Biochemist: What is the starting design, and how does it sit on its target?

The target is ribonuclease VapC22 from Pirellulimonas nuda: MTVLRDSHTVFWAMLDDARLSTAARVIINDRDNRCLVSPVSHWEMALKISVNKYEINDDFEAMWEEALSRFDVLPIEPRHTGRLIALPFHHKDPFDRMLVAQALAEGIPLVSADRQLDAYAVERLW

The starting design is a 65-residue minibinder: QSSEKLSEEEVIKLLLEAIKEYKKTGNREELETALKTLYKKVSDKGVFAFLIDAMYYMLEEEENQ

Co-folded model of the target and the binder:
Amino acid sequence: MTVLRDSHTVFWAMLDDARLSTAARVIINDRDNRCLVSPVSHWEMALKISVNKYEINDDFEAMWEEALSRFDVLPIEPRHTGRLIALPFHHKDPFDRMLVAQALAEGIPLVSADRQLDAYAVERLW
Amino acid sequence: QSSEKLSEEEVIKLLLEAIKEYKKTGNREELETALKTLYKKVSDKGVFAFLIDAMYYMLEEEENQ
């Protein structure tokens, strides 16, 4: 199956973090699956660090570049931003809303621990 | 590659610099001028609009803490 990861899922999988659910781990490690990463997740972290006056260190940038080089990237396209415009406002987080919009436009599930996303028509896997 | 348009990576880099300057000076008008300049150079206006909305969301959330 083809799936989209949210930001936490990307980081937890890279770090083999215990917060990654058993089901998400099985999905991500299945060689028959195509697990996409969005530039939205990189932008979210970069903006969050910049707004909170934290500096992006070399280790973070190197880790993110490695992740993007190993994973299939789902670029943001006009059909994704068009879907975002039509998306109901169930919560305010614009990064989550863009990830949901991308997943809906592509017709694929979103791997995310965030139960707030169940308010949308996206299929959430965790 | 057209020198008139910026890649998404270049847009993010310049946006982050504009935010850094705004956090240092508090000058909203300078921030808005930088955003207007970037808008003219971006190839995907929808992506840029999303980034601007995300920026203001993050700034508003920080100010309310």

Structural biologist: Its first and third helices lie against a largely hydrophobic surface. From the first, Glu8 and Ile12 meet target Trp43, Leu16 meets Ala46 and Leu47, and Lys23 hydrogen-bonds to the backbone of Val51. From the third, Phe50, Ala54, Tyr57 and Met58 cover the region around target Pro94 and Phe95, while Val47 and Leu51 also touch Trp43. All structures and binding effects here are computed, and none has been tested experimentally.

Biochemist: Each trial is compared with the incumbent, the best design so far. Tell me if threonine in place of Leu51 compromises predicted binding.

Structural biologist: Yes, it does. Binder Leu51 rests against target Trp43, and with threonine the model finds no reliable placement for the binder. A shorter, more polar side chain probably covers the indole ring poorly. Leucine stays.

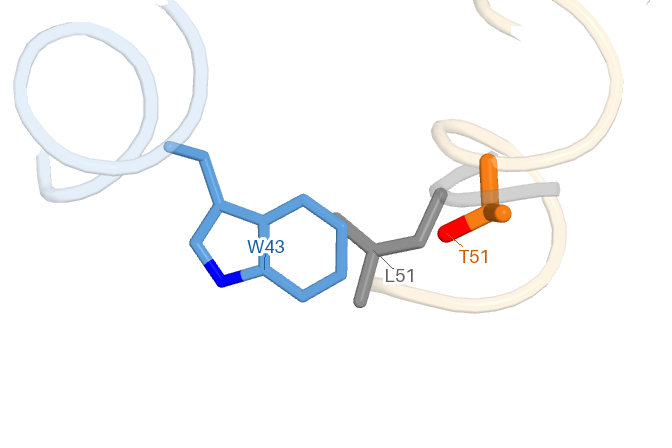
Threonine in place of binder Leu51 near target Trp43, with the old side chain gray, the new one orange and target residues blue. The close-ups each come from a single predicted structure, whose polar contacts are dashed; the text counts only contacts that most of the models share.

Biochemist: Suppose valine were in place of Met58. Would the model make this a poorer binder?

Structural biologist: No, a far better one, and it becomes the incumbent. Methionine touches target Lys48, Val51 and Phe95; valine keeps Lys48 and Phe95 and exchanges Val51 for Leu47 and Lys53. Elsewhere, binder Leu15 and Leu16 take over from Glu8 and Val47 on Trp43, Phe50 reaches target Val40, and the Lys23 hydrogen bond disappears. I infer that the compact side chain lets the helices settle into a better fit.

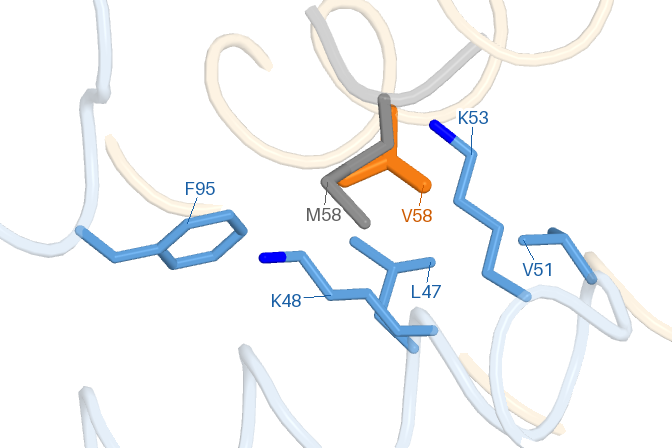
Valine in place of binder Met58, with target Leu47, Lys48, Val51, Lys53 and Phe95.

Biochemist: How does histidine in place of Phe50 stack up against the incumbent on predicted binding?

Structural biologist: Behind it. The binder's phenylalanine sits among target Val40, Ile76, Pro94 and Met98. Histidine keeps the last two and reaches Leu84, but loses Val40 and Ile76. Its smaller, polar ring seems a poor match for so greasy a pocket.

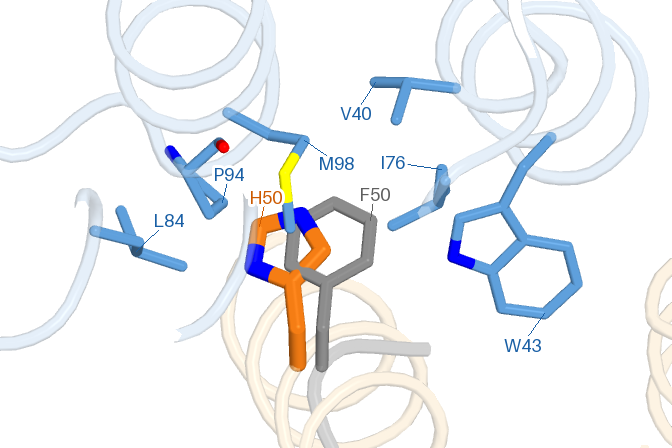
Histidine in place of binder Phe50, with target Val40, Trp43, Ile76, Leu84, Pro94 and Met98.

Biochemist: Is the variant with threonine in place of Ile12 expected to keep, gain or lose binding?

Structural biologist: It is likely to lose a great deal. Binder Ile12 leans on target Trp43, and the threonine variant has no convincing docked arrangement. Threonine is similarly branched, but shorter and hydroxylated, which suggests that nonpolar coverage of the tryptophan matters here.

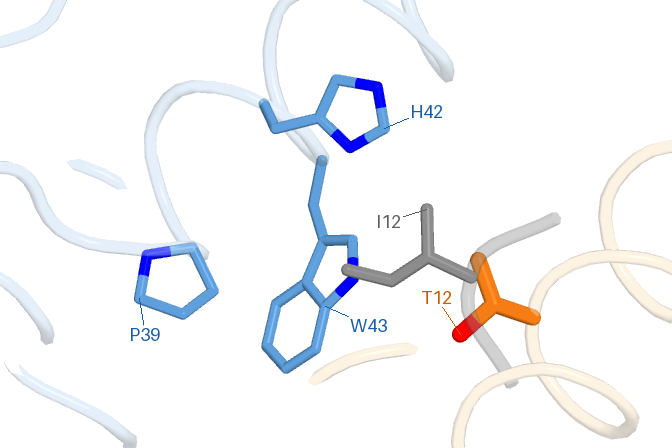
Threonine in place of binder Ile12, with target Pro39, His42 and Trp43.

Biochemist: If leucine in place of Val58 and alanine in place of Leu59 were the only differences from the incumbent, would predicted binding remain the same?

Structural biologist: No, it would fall sharply. Binder Val58 nestles among target Leu47, Lys48, Lys53 and Phe95, whereas Leu59 only grazes Val51. The variant cannot be placed with confidence. Crowding at 58 would fit valine's advantage over methionine, but the alanine could also be responsible.

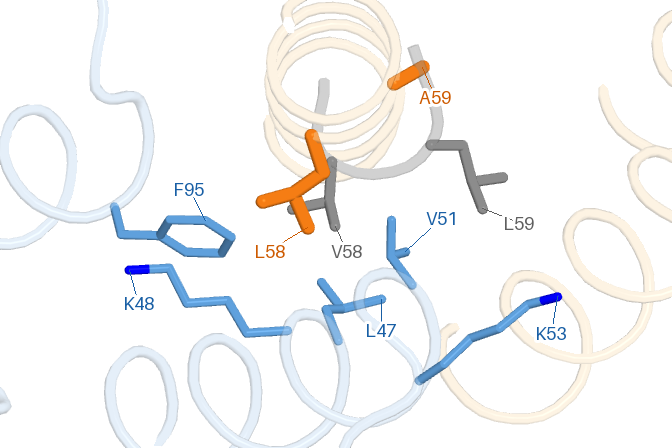
Leucine in place of binder Val58 and alanine in place of Leu59, with target Leu47, Lys48, Val51, Lys53 and Phe95.

Biochemist: Tell me if leucine in place of Ala54 compromises binding in the model.

Structural biologist: Yes, severely. The binder's alanine tucks its methyl group against target Pro94 and Phe95, and with leucine no dependable complex emerges. There is probably too little room for it, however hydrophobic the surroundings.

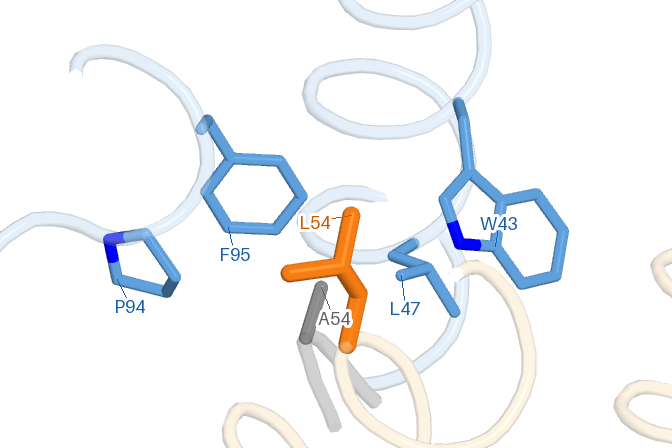
Leucine in place of binder Ala54, with target Trp43, Leu47, Pro94 and Phe95.

Biochemist: Suppose valine were in place of Tyr57. Would you expect a poorer binder?

Structural biologist: No, one about as good as before, so the incumbent stands. Tyrosine lies along target Lys92 and Pro94. Valine retains only Pro94, while binder Glu62 gains contact with target Val51. The aromatic ring appears dispensable.

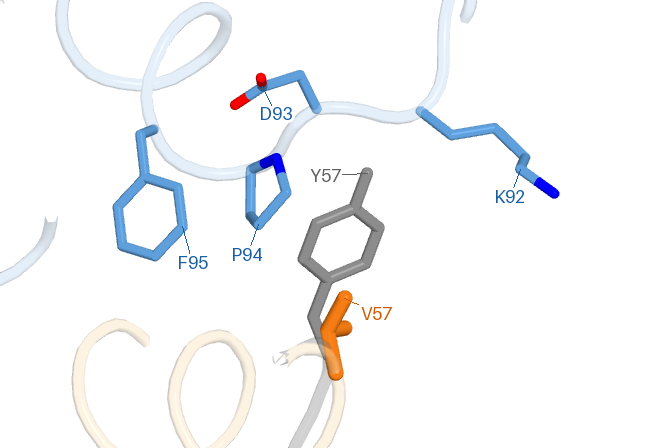
Valine in place of binder Tyr57, with target Lys92, Asp93, Pro94 and Phe95.

Biochemist: Where does arginine in place of Leu16 stand against the incumbent in the predictions?

Structural biologist: Behind it. Leucine contacts target Trp43 and Ala46; arginine keeps Ala46 and forms a salt bridge with target Glu61, but leaves Trp43. That ring also loses binder Leu15 and a hydrogen bond to the Leu51 backbone, while gaining Glu8, Val47 and Phe50, and Phe50 leaves target Ile76. The salt bridge apparently cannot repay the disturbed packing.

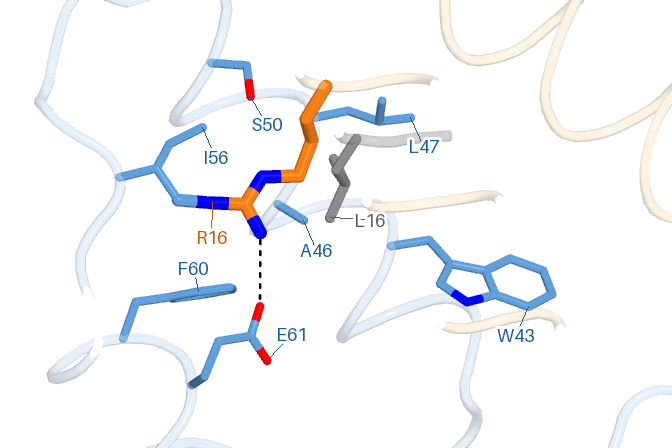
Arginine in place of binder Leu16, with target Trp43, Ala46, Leu47 and Glu61 among the residues drawn.

Biochemist: Would alanine in place of Ile19 be expected to keep, gain or lose binding?

Structural biologist: It is likely to keep it, and the incumbent stays. Binder Ile19 only brushes target Trp43, Leu47 and Val51, and alanine still skims the latter two. There seems to be little packing to lose.

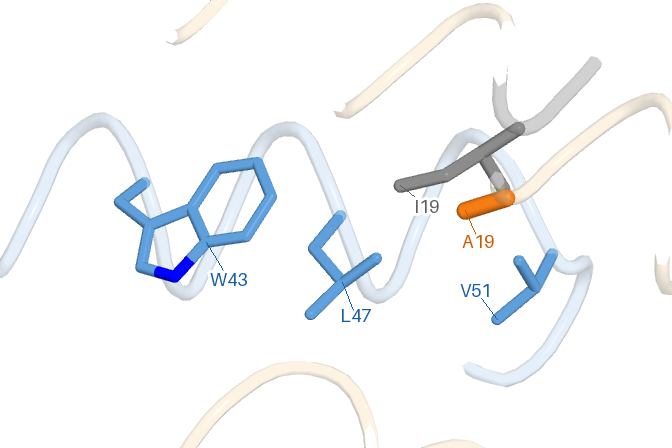
Alanine in place of binder Ile19, with target Trp43, Leu47 and Val51.

Biochemist: With serine in place of Ala54 as the only difference, would computed binding remain the same?

Structural biologist: No, it would increase, and this is the new incumbent. Serine preserves the contacts with target Pro94 and Phe95 and hydrogen-bonds to Trp43, which gives up its bond to the backbone of binder Leu51. Unlike leucine, serine is presumably small enough to fit, and it may offer the indole a better-placed partner.

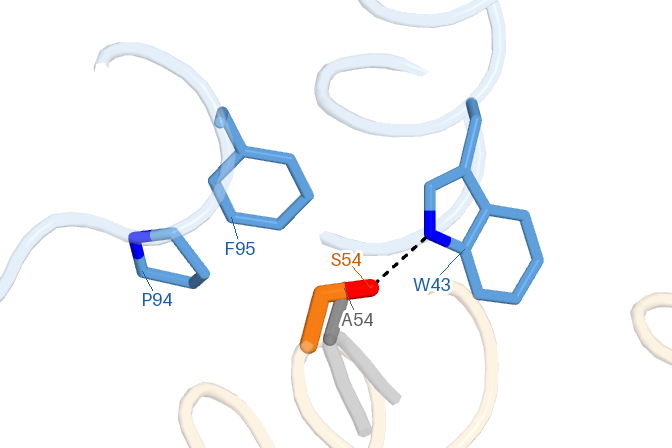
Serine in place of binder Ala54, with target Trp43, Pro94 and Phe95.

Biochemist: Tell me if lysine in place of Tyr57 compromises predicted binding.

Structural biologist: No, it is essentially intact, though the replacement is not kept. Lysine holds on to target Pro94 and lets go of Lys92. Binder Asp44 picks up target Pro78, and Val58 loses Lys48. Tolerance of a charge suggests that 57 is partly exposed to solvent.

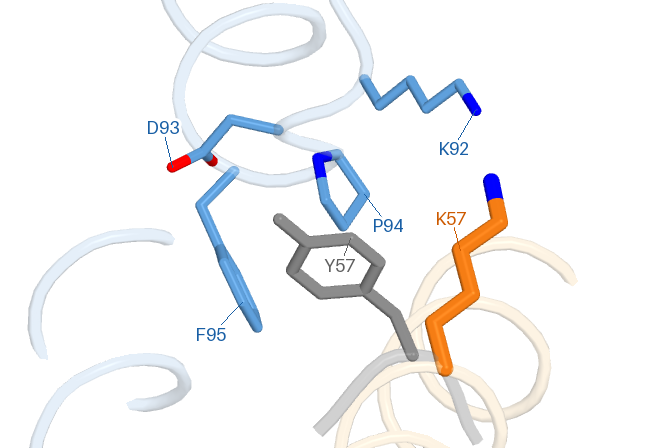
Lysine in place of binder Tyr57, with target Lys92, Asp93, Pro94 and Phe95.

Biochemist: Suppose it were tryptophan in place of Tyr57. Would the modeled binder be poorer?

Structural biologist: No, about as good, so tyrosine remains. The larger ring trades target Lys92 for Asp93 and Phe95 while staying on Pro94. Covering more of this loop and helix brings no evident benefit.

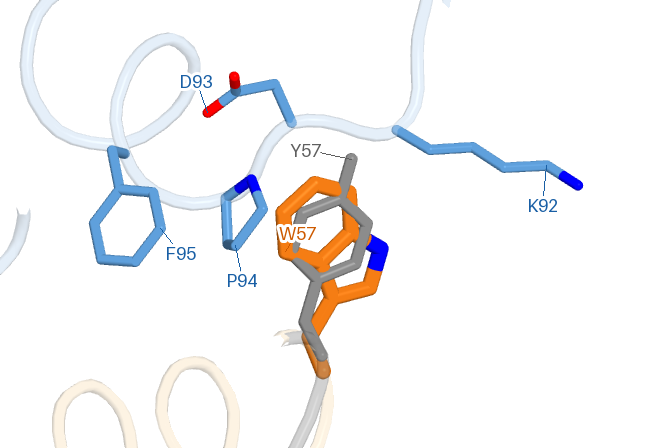
Tryptophan in place of binder Tyr57, with target Lys92, Asp93, Pro94 and Phe95.

Biochemist: How does glycine in place of Leu16, together with leucine in place of Phe50, stack up on predicted binding?

Structural biologist: Far behind the incumbent. Binder Leu16 covers target Trp43 and Ala46, and Phe50 fills the pocket lined by Val40, Trp43, Ile76, Leu84, Pro94, Phe95 and Met98. With both replaced, the binder's position becomes uncertain. Glycine removes a side chain and may loosen the helix, and leucine may underfill the pocket, but their effects cannot be separated.

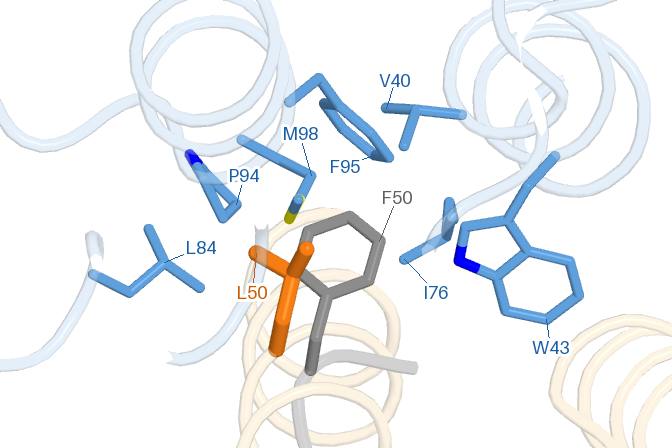
Leucine in place of binder Phe50, with target Val40, Trp43, Ile76, Leu84, Pro94, Phe95 and Met98.

Biochemist: Take methionine in place of Lys23, glutamate in place of Asp44 and alanine in place of Glu62. Is that variant expected to keep, gain or lose binding?

Structural biologist: It is likely to gain, and all three go into the incumbent. Methionine touches target Val51, as lysine does. In the binder's loop, Asp44 lightly meets target Glu77, Pro78 and Thr81, and glutamate only Pro78. Binder Glu62 grazes Val51 and Lys53, and alanine only Val51. Less charge around that valine might help, but the contacts neither explain the gain nor single out a replacement.

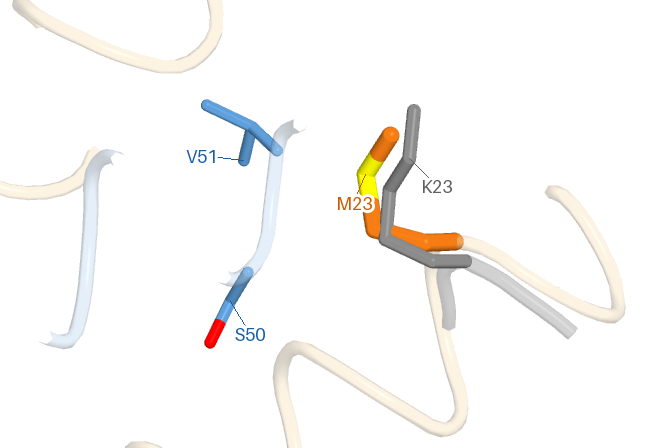
Methionine in place of binder Lys23, with target Ser50 and Val51.

Biochemist: If methionine in place of Ile12 and leucine in place of Ile19 were the only differences, would predicted binding remain the same?

Structural biologist: No, it would increase, so both are carried forward. Methionine maintains the contact with target Trp43, staying nonpolar where threonine does not. Ile19 by now rests on target Trp43 and Leu47, and leucine shifts to Ser50 and Val51. Both new residues also favor helices more than isoleucine does, which may contribute, but neither can take the credit alone.

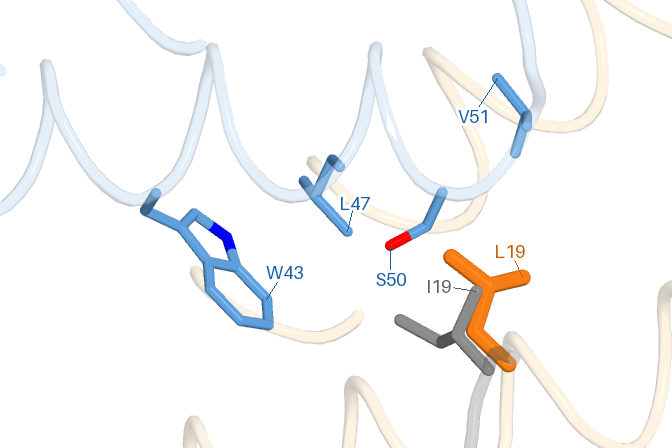
Leucine in place of binder Ile19, with target Trp43, Leu47, Ser50 and Val51.

Biochemist: Tell me if proline in place of Glu17, proline in place of Lys45 and tryptophan in place of Tyr57 together compromise predicted binding.

Structural biologist: Yes, badly. Binder positions 17 and 45 have no persistent target contact before or after. Tryptophan again exchanges target Lys92 for Asp93 and Phe95, and the Leu51 backbone regains its hydrogen bond to Trp43. These contacts do not account for the loss. I suspect the prolines, since both fall in helices and proline lacks the amide hydrogen that helical bonding uses.

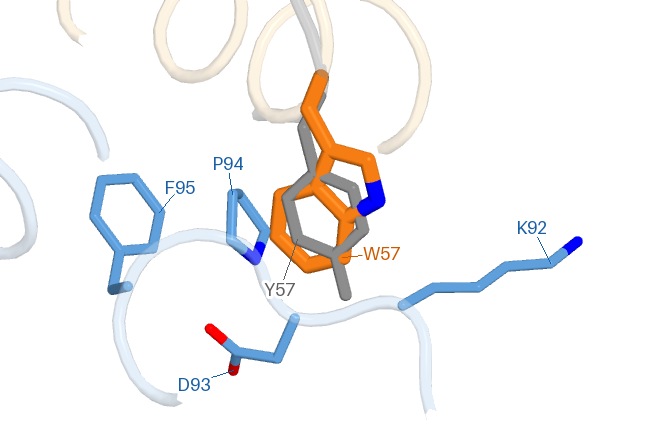
Tryptophan in place of binder Tyr57, with target Lys92, Asp93, Pro94 and Phe95.

Biochemist: Suppose the incumbent had only tryptophan in place of Tyr57. Would you expect a poorer binder?

Structural biologist: No, about as good as before, and tyrosine is retained. Tryptophan makes the same move from target Lys92 to Asp93 and Phe95, keeping Pro94. That points to one or both prolines as the cause of the previous trial's loss.

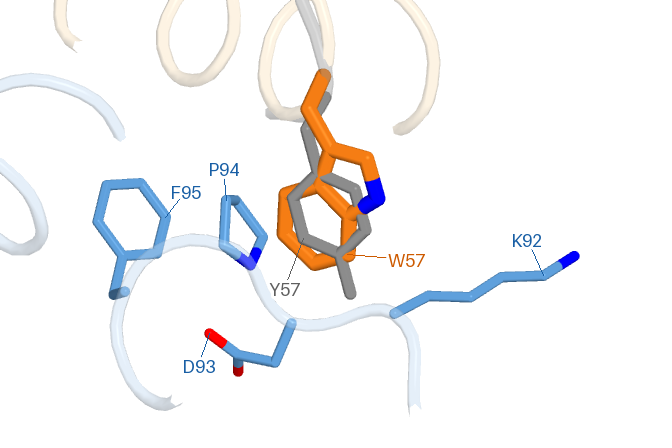
Tryptophan in place of binder Tyr57, with target Lys92, Asp93, Pro94 and Phe95.

Biochemist: Which design is best overall?

Structural biologist: The one carrying Met12, Leu19, Met23, Glu44, Ser54, Val58 and Ala62. It is predicted to bind far better than the start, with a confidently modeled interface.

Its sequence is: QSSEKLSEEEVMKLLLEALKEYMKTGNREELETALKTLYKKVSEKGVFAFLIDSMYYVLEEAENQ

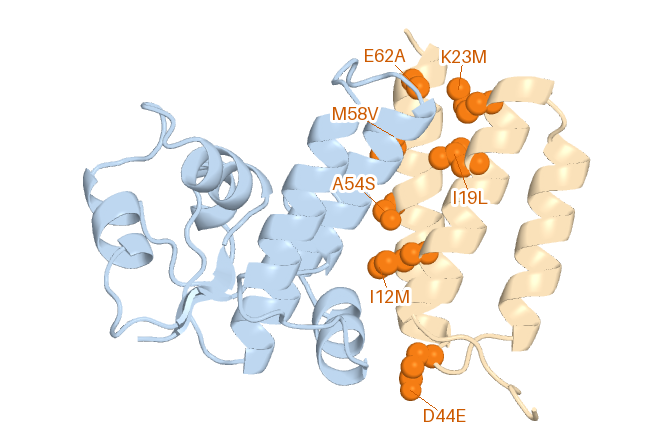
The final complex, with the target pale blue, the binder pale orange and side chains that differ from the start as orange spheres.

Biochemist: What does this target want from a binder?

Structural biologist: The predictions favor surrounding target Trp43 with sizable nonpolar side chains, here binder Met12, Leu16 and Leu51. They favor phenylalanine at binder position 50, in the pocket by target Val40, Ile76, Pro94 and Met98. Against target Phe95 they favor compact residues: serine at 54, which also hydrogen-bonds to Trp43, and valine at 58. The best design also has nonpolar residues at 19, 23 and 62 around target Val51, though their separate contributions are unresolved. Position 57 accepts aromatic, aliphatic or charged side chains.

The predictions disfavor threonine at 12 or 51, histidine at 50, and arginine at 16 even with its salt bridge. They also argue against bulk at 54, long side chains at 58, and prolines in the binder's helices, even away from the interface.